Antibody substitutions against a Mesorhizobium DUF982 protein

The target is a DUF982 domain-containing protein from an unclassified Mesorhizobium, possibly one domain of it.

Target sequence: MRSKRFRKPVVVQPGRIDRDRVVASVFDAADVLLHEWPRPHSPMRRRALEACLAVLRDQKPPRIARQAFVTAAKDARILLRDPG

Starting antibody Fv: VH: EVQLVQSGAEVKKPGESLKISCKGSGYTPLIPYDGWVRQMPGKGLEWMGYIALNTGRTRYSEKFKVQVTISADKSISTAYLQWSSLKASDTAMYYCARNIDIVSLDNLLAVWGQGTLVTVSS VL: DIVMTQTPLSLSVTPGQPASISCRSSQSLLGIDGYTYLHWYLQKPGQSPQLLIYEVSNRFSGVPDRFSGSGSGTDFTLKISRVEAEDVGVYYCMQKDGWRPTFGQGTKVEIK

Predicted complex (target, then binder):
Amino acid sequence: MRSKRFRKPVVVQPGRIDRDRVVASVFDAADVLLHEWPRPHSPMRRRALEACLAVLRDQKPPRIARQAFVTAAKDARILLRDPG
Amino acid sequence: EVQLVQSGAEVKKPGESLKISCKGSGYTPLIPYDGWVRQMPGKGLEWMGYIALNTGRTRYSEKFKVQVTISADKSISTAYLQWSSLKASDTAMYYCARNIDIVSLDNLLAVWGQGTLVTVSS
Amino acid sequence: DIVMTQTPLSLSVTPGQPASISCRSSQSLLGIDGYTYLHWYLQKPGQSPQLLIYEVSNRFSGVPDRFSGSGSGTDFTLKISRVEAEDVGVYYCMQKDGWRPTFGQGTKVEIK
Repeated sequence: MRSKRFRKPVVVQPGRIDRDRVVASVFDAADVLLHEWPRPHSPMRRRALEACLAVLRDQKPPRIARQAFVTAAKDARILLRDPG
Repeated sequence: EVQLVQSGAEVKKPGESLKISCKGSGYTPLIPYDGWVRQMPGKGLEWMGYIALNTGRTRYSEKFKVQVTISADKSISTAYLQWSSLKASDTAMYYCARNIDIVSLDNLLAVWGQGTLVTVSS
Repeated sequence: DIVMTQTPLSLSVTPGQPASISCRSSQSLLGIDGYTYLHWYLQKPGQSPQLLIYEVSNRFSGVPDRFSGSGSGTDFTLKISRVEAEDVGVYYCMQKDGWRPTFGQGTKVEIK
């Protein structure tokens, strides 16, 4: 099984200000997209989840899910830090 | 087929601890999570919380977050619901439920266990 | 939290006749993505709940086509075109848009 970790983690704040979420893997990203994502849901969320699934199926490298997740997090206005 | 098998019925006294289990078998989703749902006698369904089996991350309904602990053992595809000190008001049926891997079903409790009846009485 | 309100709470139906159950949410369930995360479950007597309809109108695997769902925004309906004996039980609507799912209070369907 290939590594599902991101080289550099992403930090988001999906809820209360004291609940920062460090997203260091495809599993972390999927968890946030599935269970911590703010309403209303945009198409960017579904695209990011599809990218996560593609990585979990070994069809794409983890950076593809990371890029889609950052795009979705910006769209949802929950992105705190993206060191690249 | 995904199946969820829960531990058997429990009869307990107030103040006792309890840990009940929910074991999955068959197909495992790529991103498995287990939710717990309470049904008090004669009442409807109440979502309690969930655990992401791959990460161990838990989320709780505000009503339940101090009262129970949700945990998992990923190696045996098993989630747990635990009380440190049971109350008579904890008497209920407890169901576990698990997702399946479909983007449109990411918010679903699609597969349910058979339930665990917990009776707390003096 | 989003409150889900079902009507009626109880329904007695002659076999072969239609049944209709309403579910109203306290907030719109429509996403910017165009999807509505409103689902229906049936709990038959003595059984655990089972998924019937997901995302308003999609039947889950193995669910007979006599079950249909409709609605938008805050108002949703589950219909059974011809009620059969095995359809008895309590029907719940449920929303999960985000991290905090909520159920309606349930509608008990019985056969006359």

The target site spans a helical stretch from Phe27 to His35, a loop carrying Glu36, Arg39 and His41, and a helical stretch from Pro43 to Arg57. Numbering is sequential along each chain. All structures and outcomes here are computational predictions, not measurements. Each candidate is made from, and compared with, the best design so far.

1. Problem: How does predicted affinity change with serine in place of heavy-chain Ala52? Solution: Predicted affinity rises sharply, and the substitution is kept. Alanine only grazes target Asp31, whereas serine donates a hydrogen bond to it. Heavy-chain Tyr33 also gains hydrogen bonds and packing there, suggesting that one small hydroxyl helps organise a network around the carboxylate.

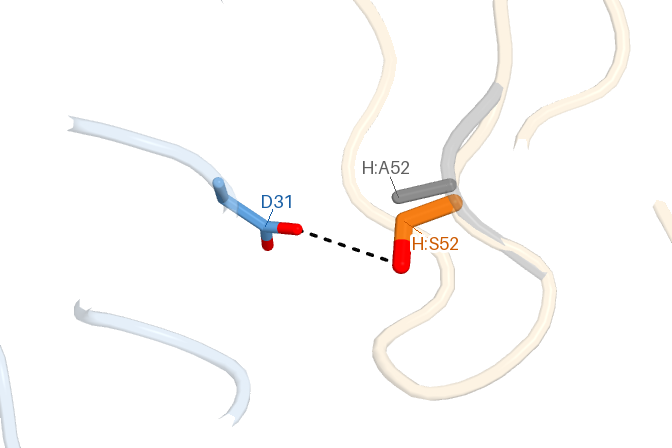
Serine in place of heavy-chain Ala52 beside target Asp31, with the old side chain gray, the new one orange and target residues blue. Dashes in these pictures mark polar contacts in a single prediction; some don't hold up in repeat predictions, and the text doesn't count them.

2. Problem: Does tryptophan in place of heavy-chain Asn54 favour or disfavour binding? Solution: It strongly disfavours predicted binding. Asparagine rests against target Phe27, while tryptophan lies against target Leu56 instead. Heavy-chain Tyr33 loses its hold on target Asp31, so the bulky ring may disturb the surrounding fit.

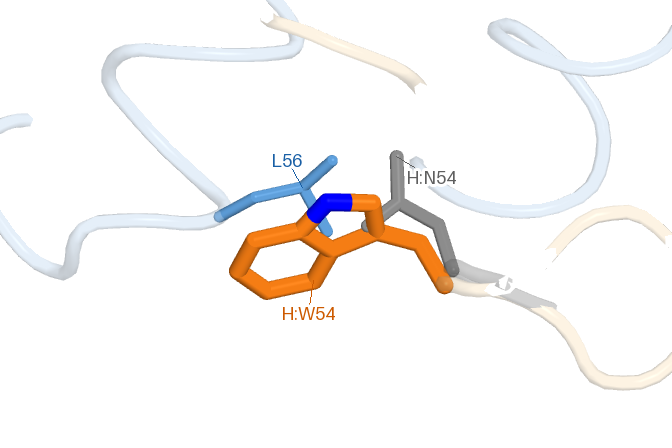
Tryptophan in place of heavy-chain Asn54 near target Leu56, with the old binder overlaid on the new pose.

3. Problem: How would binding shift with aspartate in place of light-chain Ser28? Solution: It is predicted to weaken. The serine's backbone hydrogen-bonds to target Arg39. Aspartate, despite its complementary charge, loses that bond and hardly reaches the arginine.

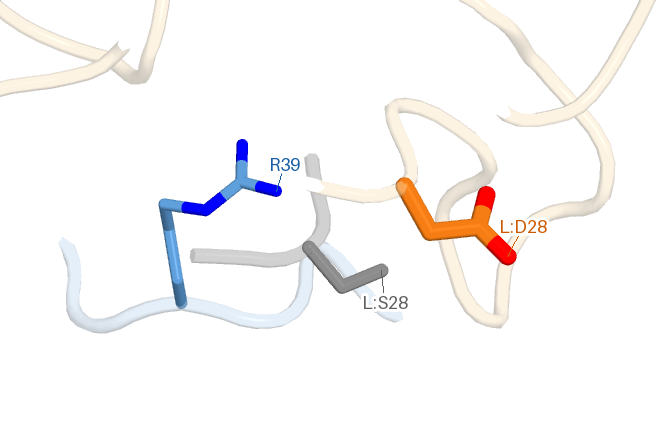
Aspartate in place of light-chain Ser28, with target Arg39.

4. Problem: What happens to predicted affinity with phenylalanine in place of heavy-chain Tyr33 and valine in place of heavy-chain Leu105? Solution: Predicted affinity falls. Valine meets target His41, where leucine had no lasting partner, but phenylalanine loses tyrosine's hydrogen bonds to target Asp31 and most of its packing. The missing hydroxyl is a plausible cause, though neither substitution is isolated.

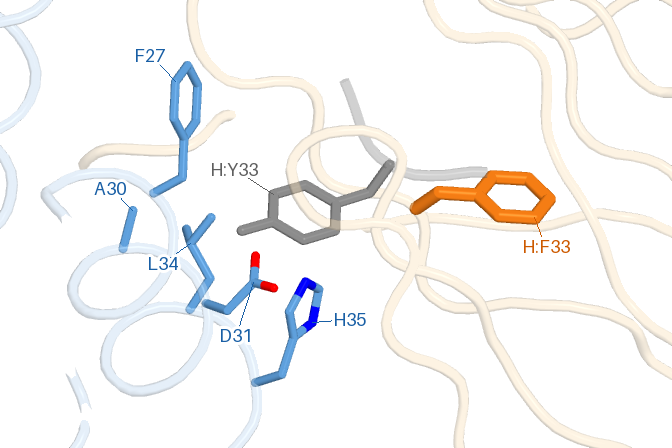
Phenylalanine in place of heavy-chain Tyr33, with target Asp31, Leu34 and His35.

5. Problem: Do isoleucine in place of heavy-chain Leu105 and aspartate in place of heavy-chain Asn107 favour or disfavour binding? Solution: They favour predicted binding, and both are carried forward. Unlike leucine, isoleucine settles against target Leu49, Glu50 and Leu53, while aspartate preserves asparagine's hydrogen bond to target His35. Covering more nonpolar helix surface may help, but the credit belongs to the pair.

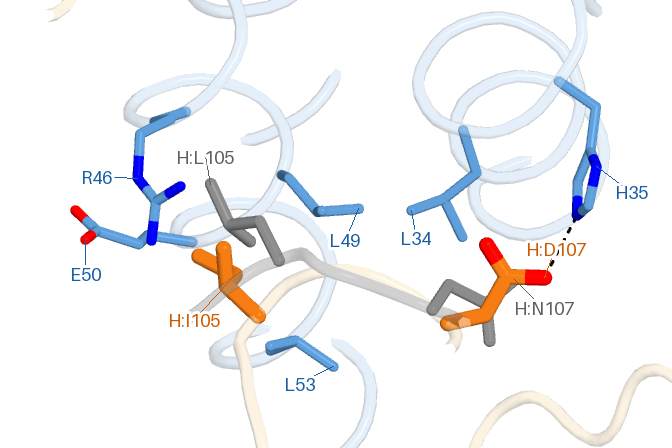
Isoleucine and aspartate in place of heavy-chain Leu105 and Asn107, with target His35, Leu49, Glu50 and Leu53.

6. Problem: How would binding shift with leucine in place of heavy-chain Ile31 and alanine in place of heavy-chain Thr55? Solution: It is expected to weaken greatly. Leucine trades target Leu53 for Phe27. Alanine gives up threonine's packing on target Phe27 and hydrogen bond to Asp31, and heavy-chain Ser52 loses its bond too. The depleted polar network probably contributes.

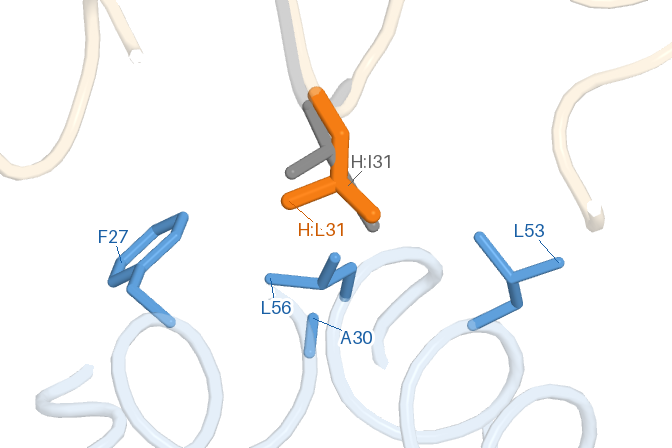
Leucine in place of heavy-chain Ile31, with target Phe27, Ala30, Leu53 and Leu56.

7. Problem: How does predicted affinity respond to histidine in place of heavy-chain Tyr50 and glutamate in place of light-chain Tyr37? Solution: Predicted affinity falls steeply. Histidine still touches target His35, and glutamate exchanges hydrogen bonds to target Arg45 and Arg46 for a salt bridge to the former. Heavy-chain Ser52 loses its bond to target Asp31, and new charge pairs apparently fail to compensate.

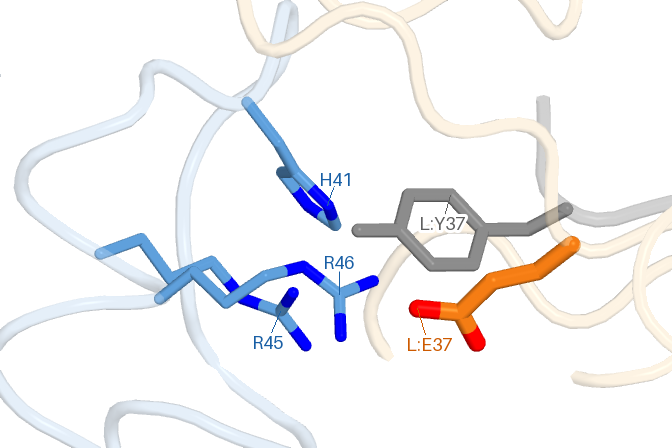
Glutamate in place of light-chain Tyr37, with target His41, Arg45 and Arg46.

8. Problem: Do glutamate in place of heavy-chain Tyr33 and serine in place of light-chain Lys96 favour or disfavour binding? Solution: They strongly disfavour predicted binding, and the modelled placement is too uncertain to assign new contacts. The lysine only brushed target Leu34 and His35, whereas the tyrosine packed against both and bonded to target Asp31. Glutamate could repel that aspartate.

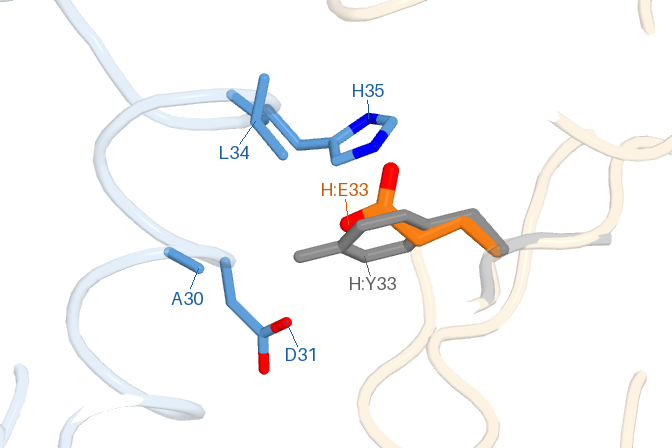
Glutamate in place of heavy-chain Tyr33, overlaid on the earlier design's pose, with target Asp31, Leu34 and His35.

9. Problem: How would binding shift with lysine in place of heavy-chain Tyr50? Solution: It is predicted to weaken greatly. Lysine keeps the contact with target His35 and adds a hydrogen bond, but heavy-chain Asp107 loses its own bond there, and heavy-chain Tyr33 loosens on target Asp31. The aromatic ring may brace these neighbours.

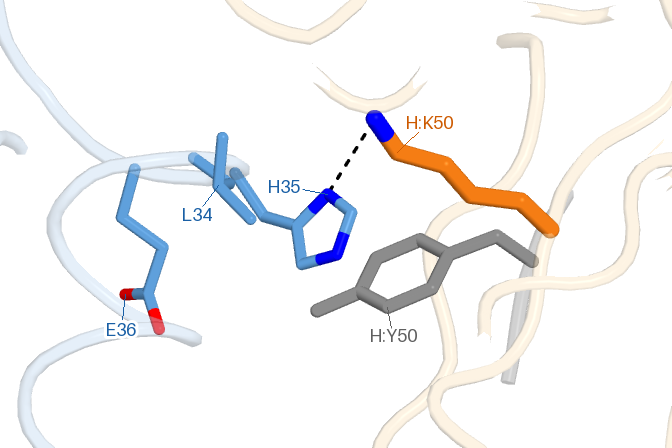
Lysine in place of heavy-chain Tyr50, with target Leu34, His35 and Glu36.

10. Problem: How does predicted affinity change with serine in place of heavy-chain Arg57? Solution: Predicted affinity falls. The short serine loses a salt bridge to target Glu36 and packing against target Arg21 and Asp31. Those contacts seem to outweigh any repulsion between the two arginines.

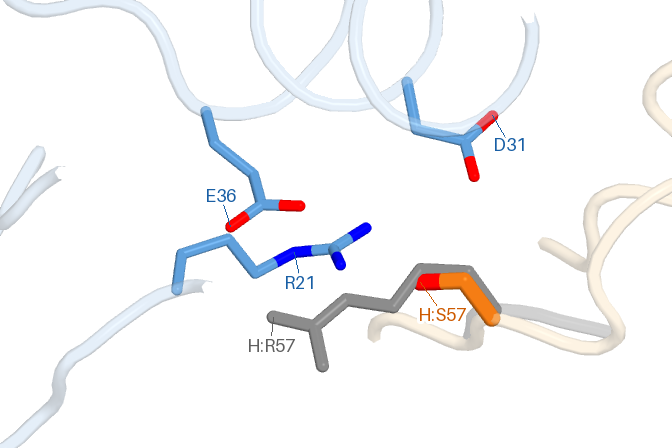
Serine in place of heavy-chain Arg57, with target Arg21, Asp31 and Glu36.

11. Problem: Do lysine in place of heavy-chain Asp107 and glutamine in place of light-chain Asp97 favour or disfavour binding? Solution: They strongly disfavour modelled binding. Lysine loses the hydrogen bond to target His35. Glutamine gains a backbone hydrogen bond to target His41 but forfeits the salt bridge to target Arg39. A more positive binder may suit this arginine-rich region poorly.

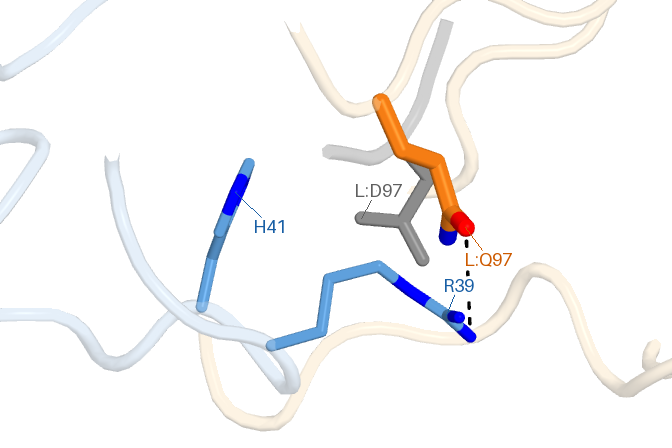
Glutamine in place of light-chain Asp97, with target Arg39 and His41.

12. Problem: How would binding shift with glycine in place of heavy-chain Ser52 and leucine in place of light-chain Asp97? Solution: It is expected to weaken sharply. Target Asp31 loses hydrogen bonds from both the serine and heavy-chain Thr55. Leucine makes a backbone hydrogen bond to target His41 but cannot keep the salt bridge to target Arg39. Either substitution could be responsible.

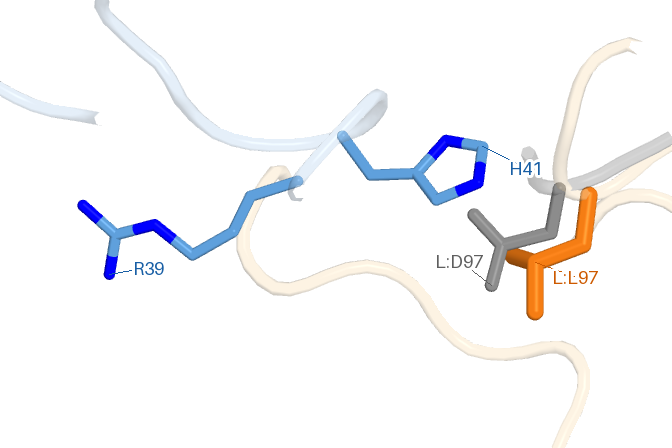
Leucine in place of light-chain Asp97, with target Arg39 and His41.

13. Problem: What happens to predicted affinity with leucine in place of heavy-chain Asp106 and tyrosine in place of light-chain Asp97? Solution: Predicted affinity rises, and both are kept. The aspartates' salt bridges to target Arg45 and Arg39 disappear. Instead, leucine nestles against target Leu34 and Leu53, while tyrosine lies against target Arg39 and His41, hydrogen-bonding to the histidine's backbone. Together these contacts appear to repay the loss, even though heavy-chain Ile105 gives up its helix packing.

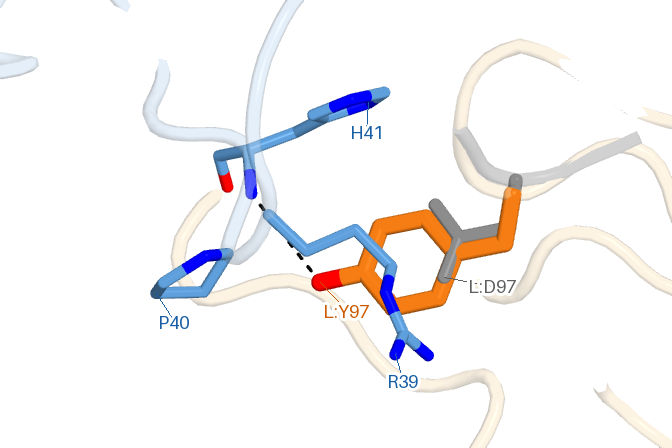
Tyrosine in place of light-chain Asp97, with target Arg39, Pro40 and His41.

14. Problem: Do glycine in place of light-chain Tyr37 and leucine in place of light-chain Tyr97 favour or disfavour binding? Solution: They strongly disfavour predicted binding. Both tyrosines leaned on target His41, whereas glycine makes no lasting contact and leucine retains only target Arg39. Removing both rings from around the histidine is the likely cost.

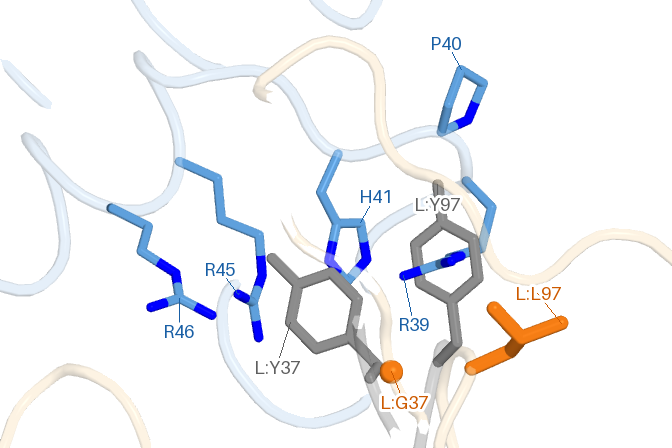
Glycine and leucine in place of light-chain Tyr37 and Tyr97, with target Arg39 and His41.

15. Problem: How would binding shift with tryptophan in place of heavy-chain Leu30 and valine in place of heavy-chain Arg57? Solution: It is predicted to weaken greatly. Tryptophan meets target Leu56 just as leucine did. Valine loses the salt bridge to target Glu36 and packing on target Asp31, echoing candidate 10, although tryptophan's bulk may also matter.

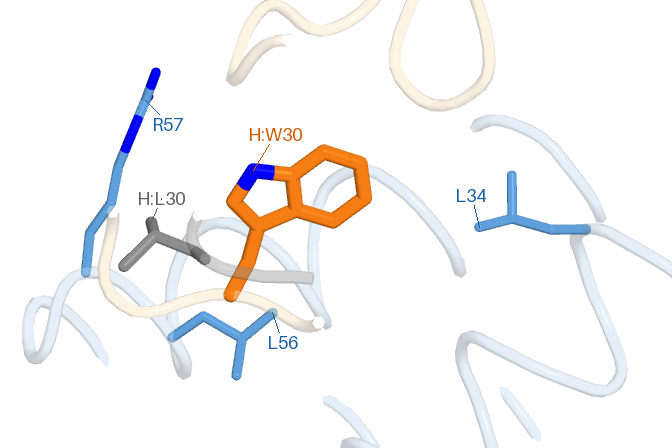
Tryptophan in place of heavy-chain Leu30, with target Leu34, Leu56 and Arg57.

16. Problem: How does predicted affinity respond to phenylalanine in place of light-chain Tyr37? Solution: Predicted affinity holds about steady, and tyrosine stays. Either ring rests against target His41, so the hydroxyl seems dispensable in this setting.

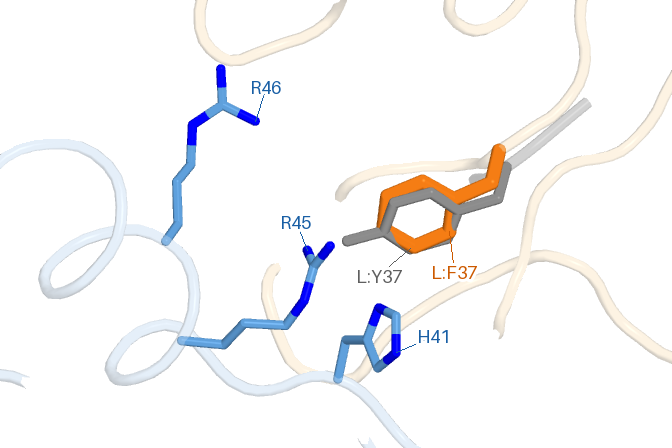
Phenylalanine in place of light-chain Tyr37, with target His41, Arg45 and Arg46.

17. Problem: Do asparagine in place of light-chain Tyr37 and lysine in place of light-chain Trp99 favour or disfavour binding? Solution: They are predicted to do neither appreciably, and are not kept. Asparagine loses contact with target His41, while lysine swaps packing on target His35 for a salt bridge to target Asp18. The changes may cancel, or each may matter little.

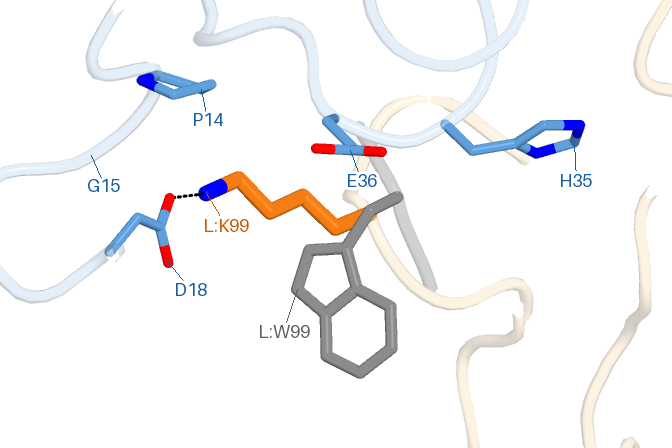
Lysine in place of light-chain Trp99, with target Asp18, His35 and Glu36.

Candidate 13 is the best overall, with a confidently modelled interface and far better predicted binding than the start. It carries heavy-chain Ser52, Ile105, Leu106 and Asp107, plus light-chain Tyr97.

Final sequence: VH: EVQLVQSGAEVKKPGESLKISCKGSGYTPLIPYDGWVRQMPGKGLEWMGYISLNTGRTRYSEKFKVQVTISADKSISTAYLQWSSLKASDTAMYYCARNIDIVSILDLLAVWGQGTLVTVSS VL: DIVMTQTPLSLSVTPGQPASISCRSSQSLLGIDGYTYLHWYLQKPGQSPQLLIYEVSNRFSGVPDRFSGSGSGTDFTLKISRVEAEDVGVYYCMQKYGWRPTFGQGTKVEIK

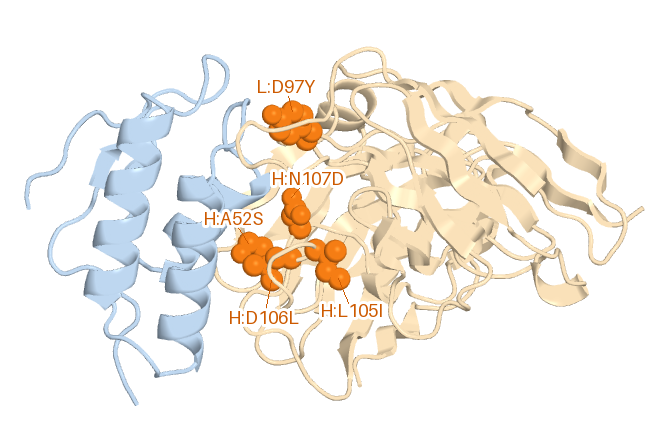
The final complex, with the target pale blue, the binder pale orange and side chains that differ from the start as orange spheres.

The predictions favour hydroxyl donors around target Asp31, supplied by heavy-chain Tyr33, Ser52 and Thr55. Alongside them, they favour heavy-chain Tyr50 against target His35 and the long, positive heavy-chain Arg57 reaching target Glu36. The nonpolar patch of target Leu34, Leu53 and Leu56 suits aliphatic side chains at heavy-chain positions 30, 31 and 106, and the target loop at Arg39 and His41 suits light-chain Tyr97, though these preferences rest on paired substitutions. Light-chain position 37 accepts either tyrosine or phenylalanine.

The predictions disfavour stripping donors from target Asp31, placing a bulky ring at heavy-chain position 54, shortening heavy-chain Arg57, or removing both rings beside target His41. A new salt bridge or hydrogen bond offers no assured gain when neighbouring contacts are lost with it.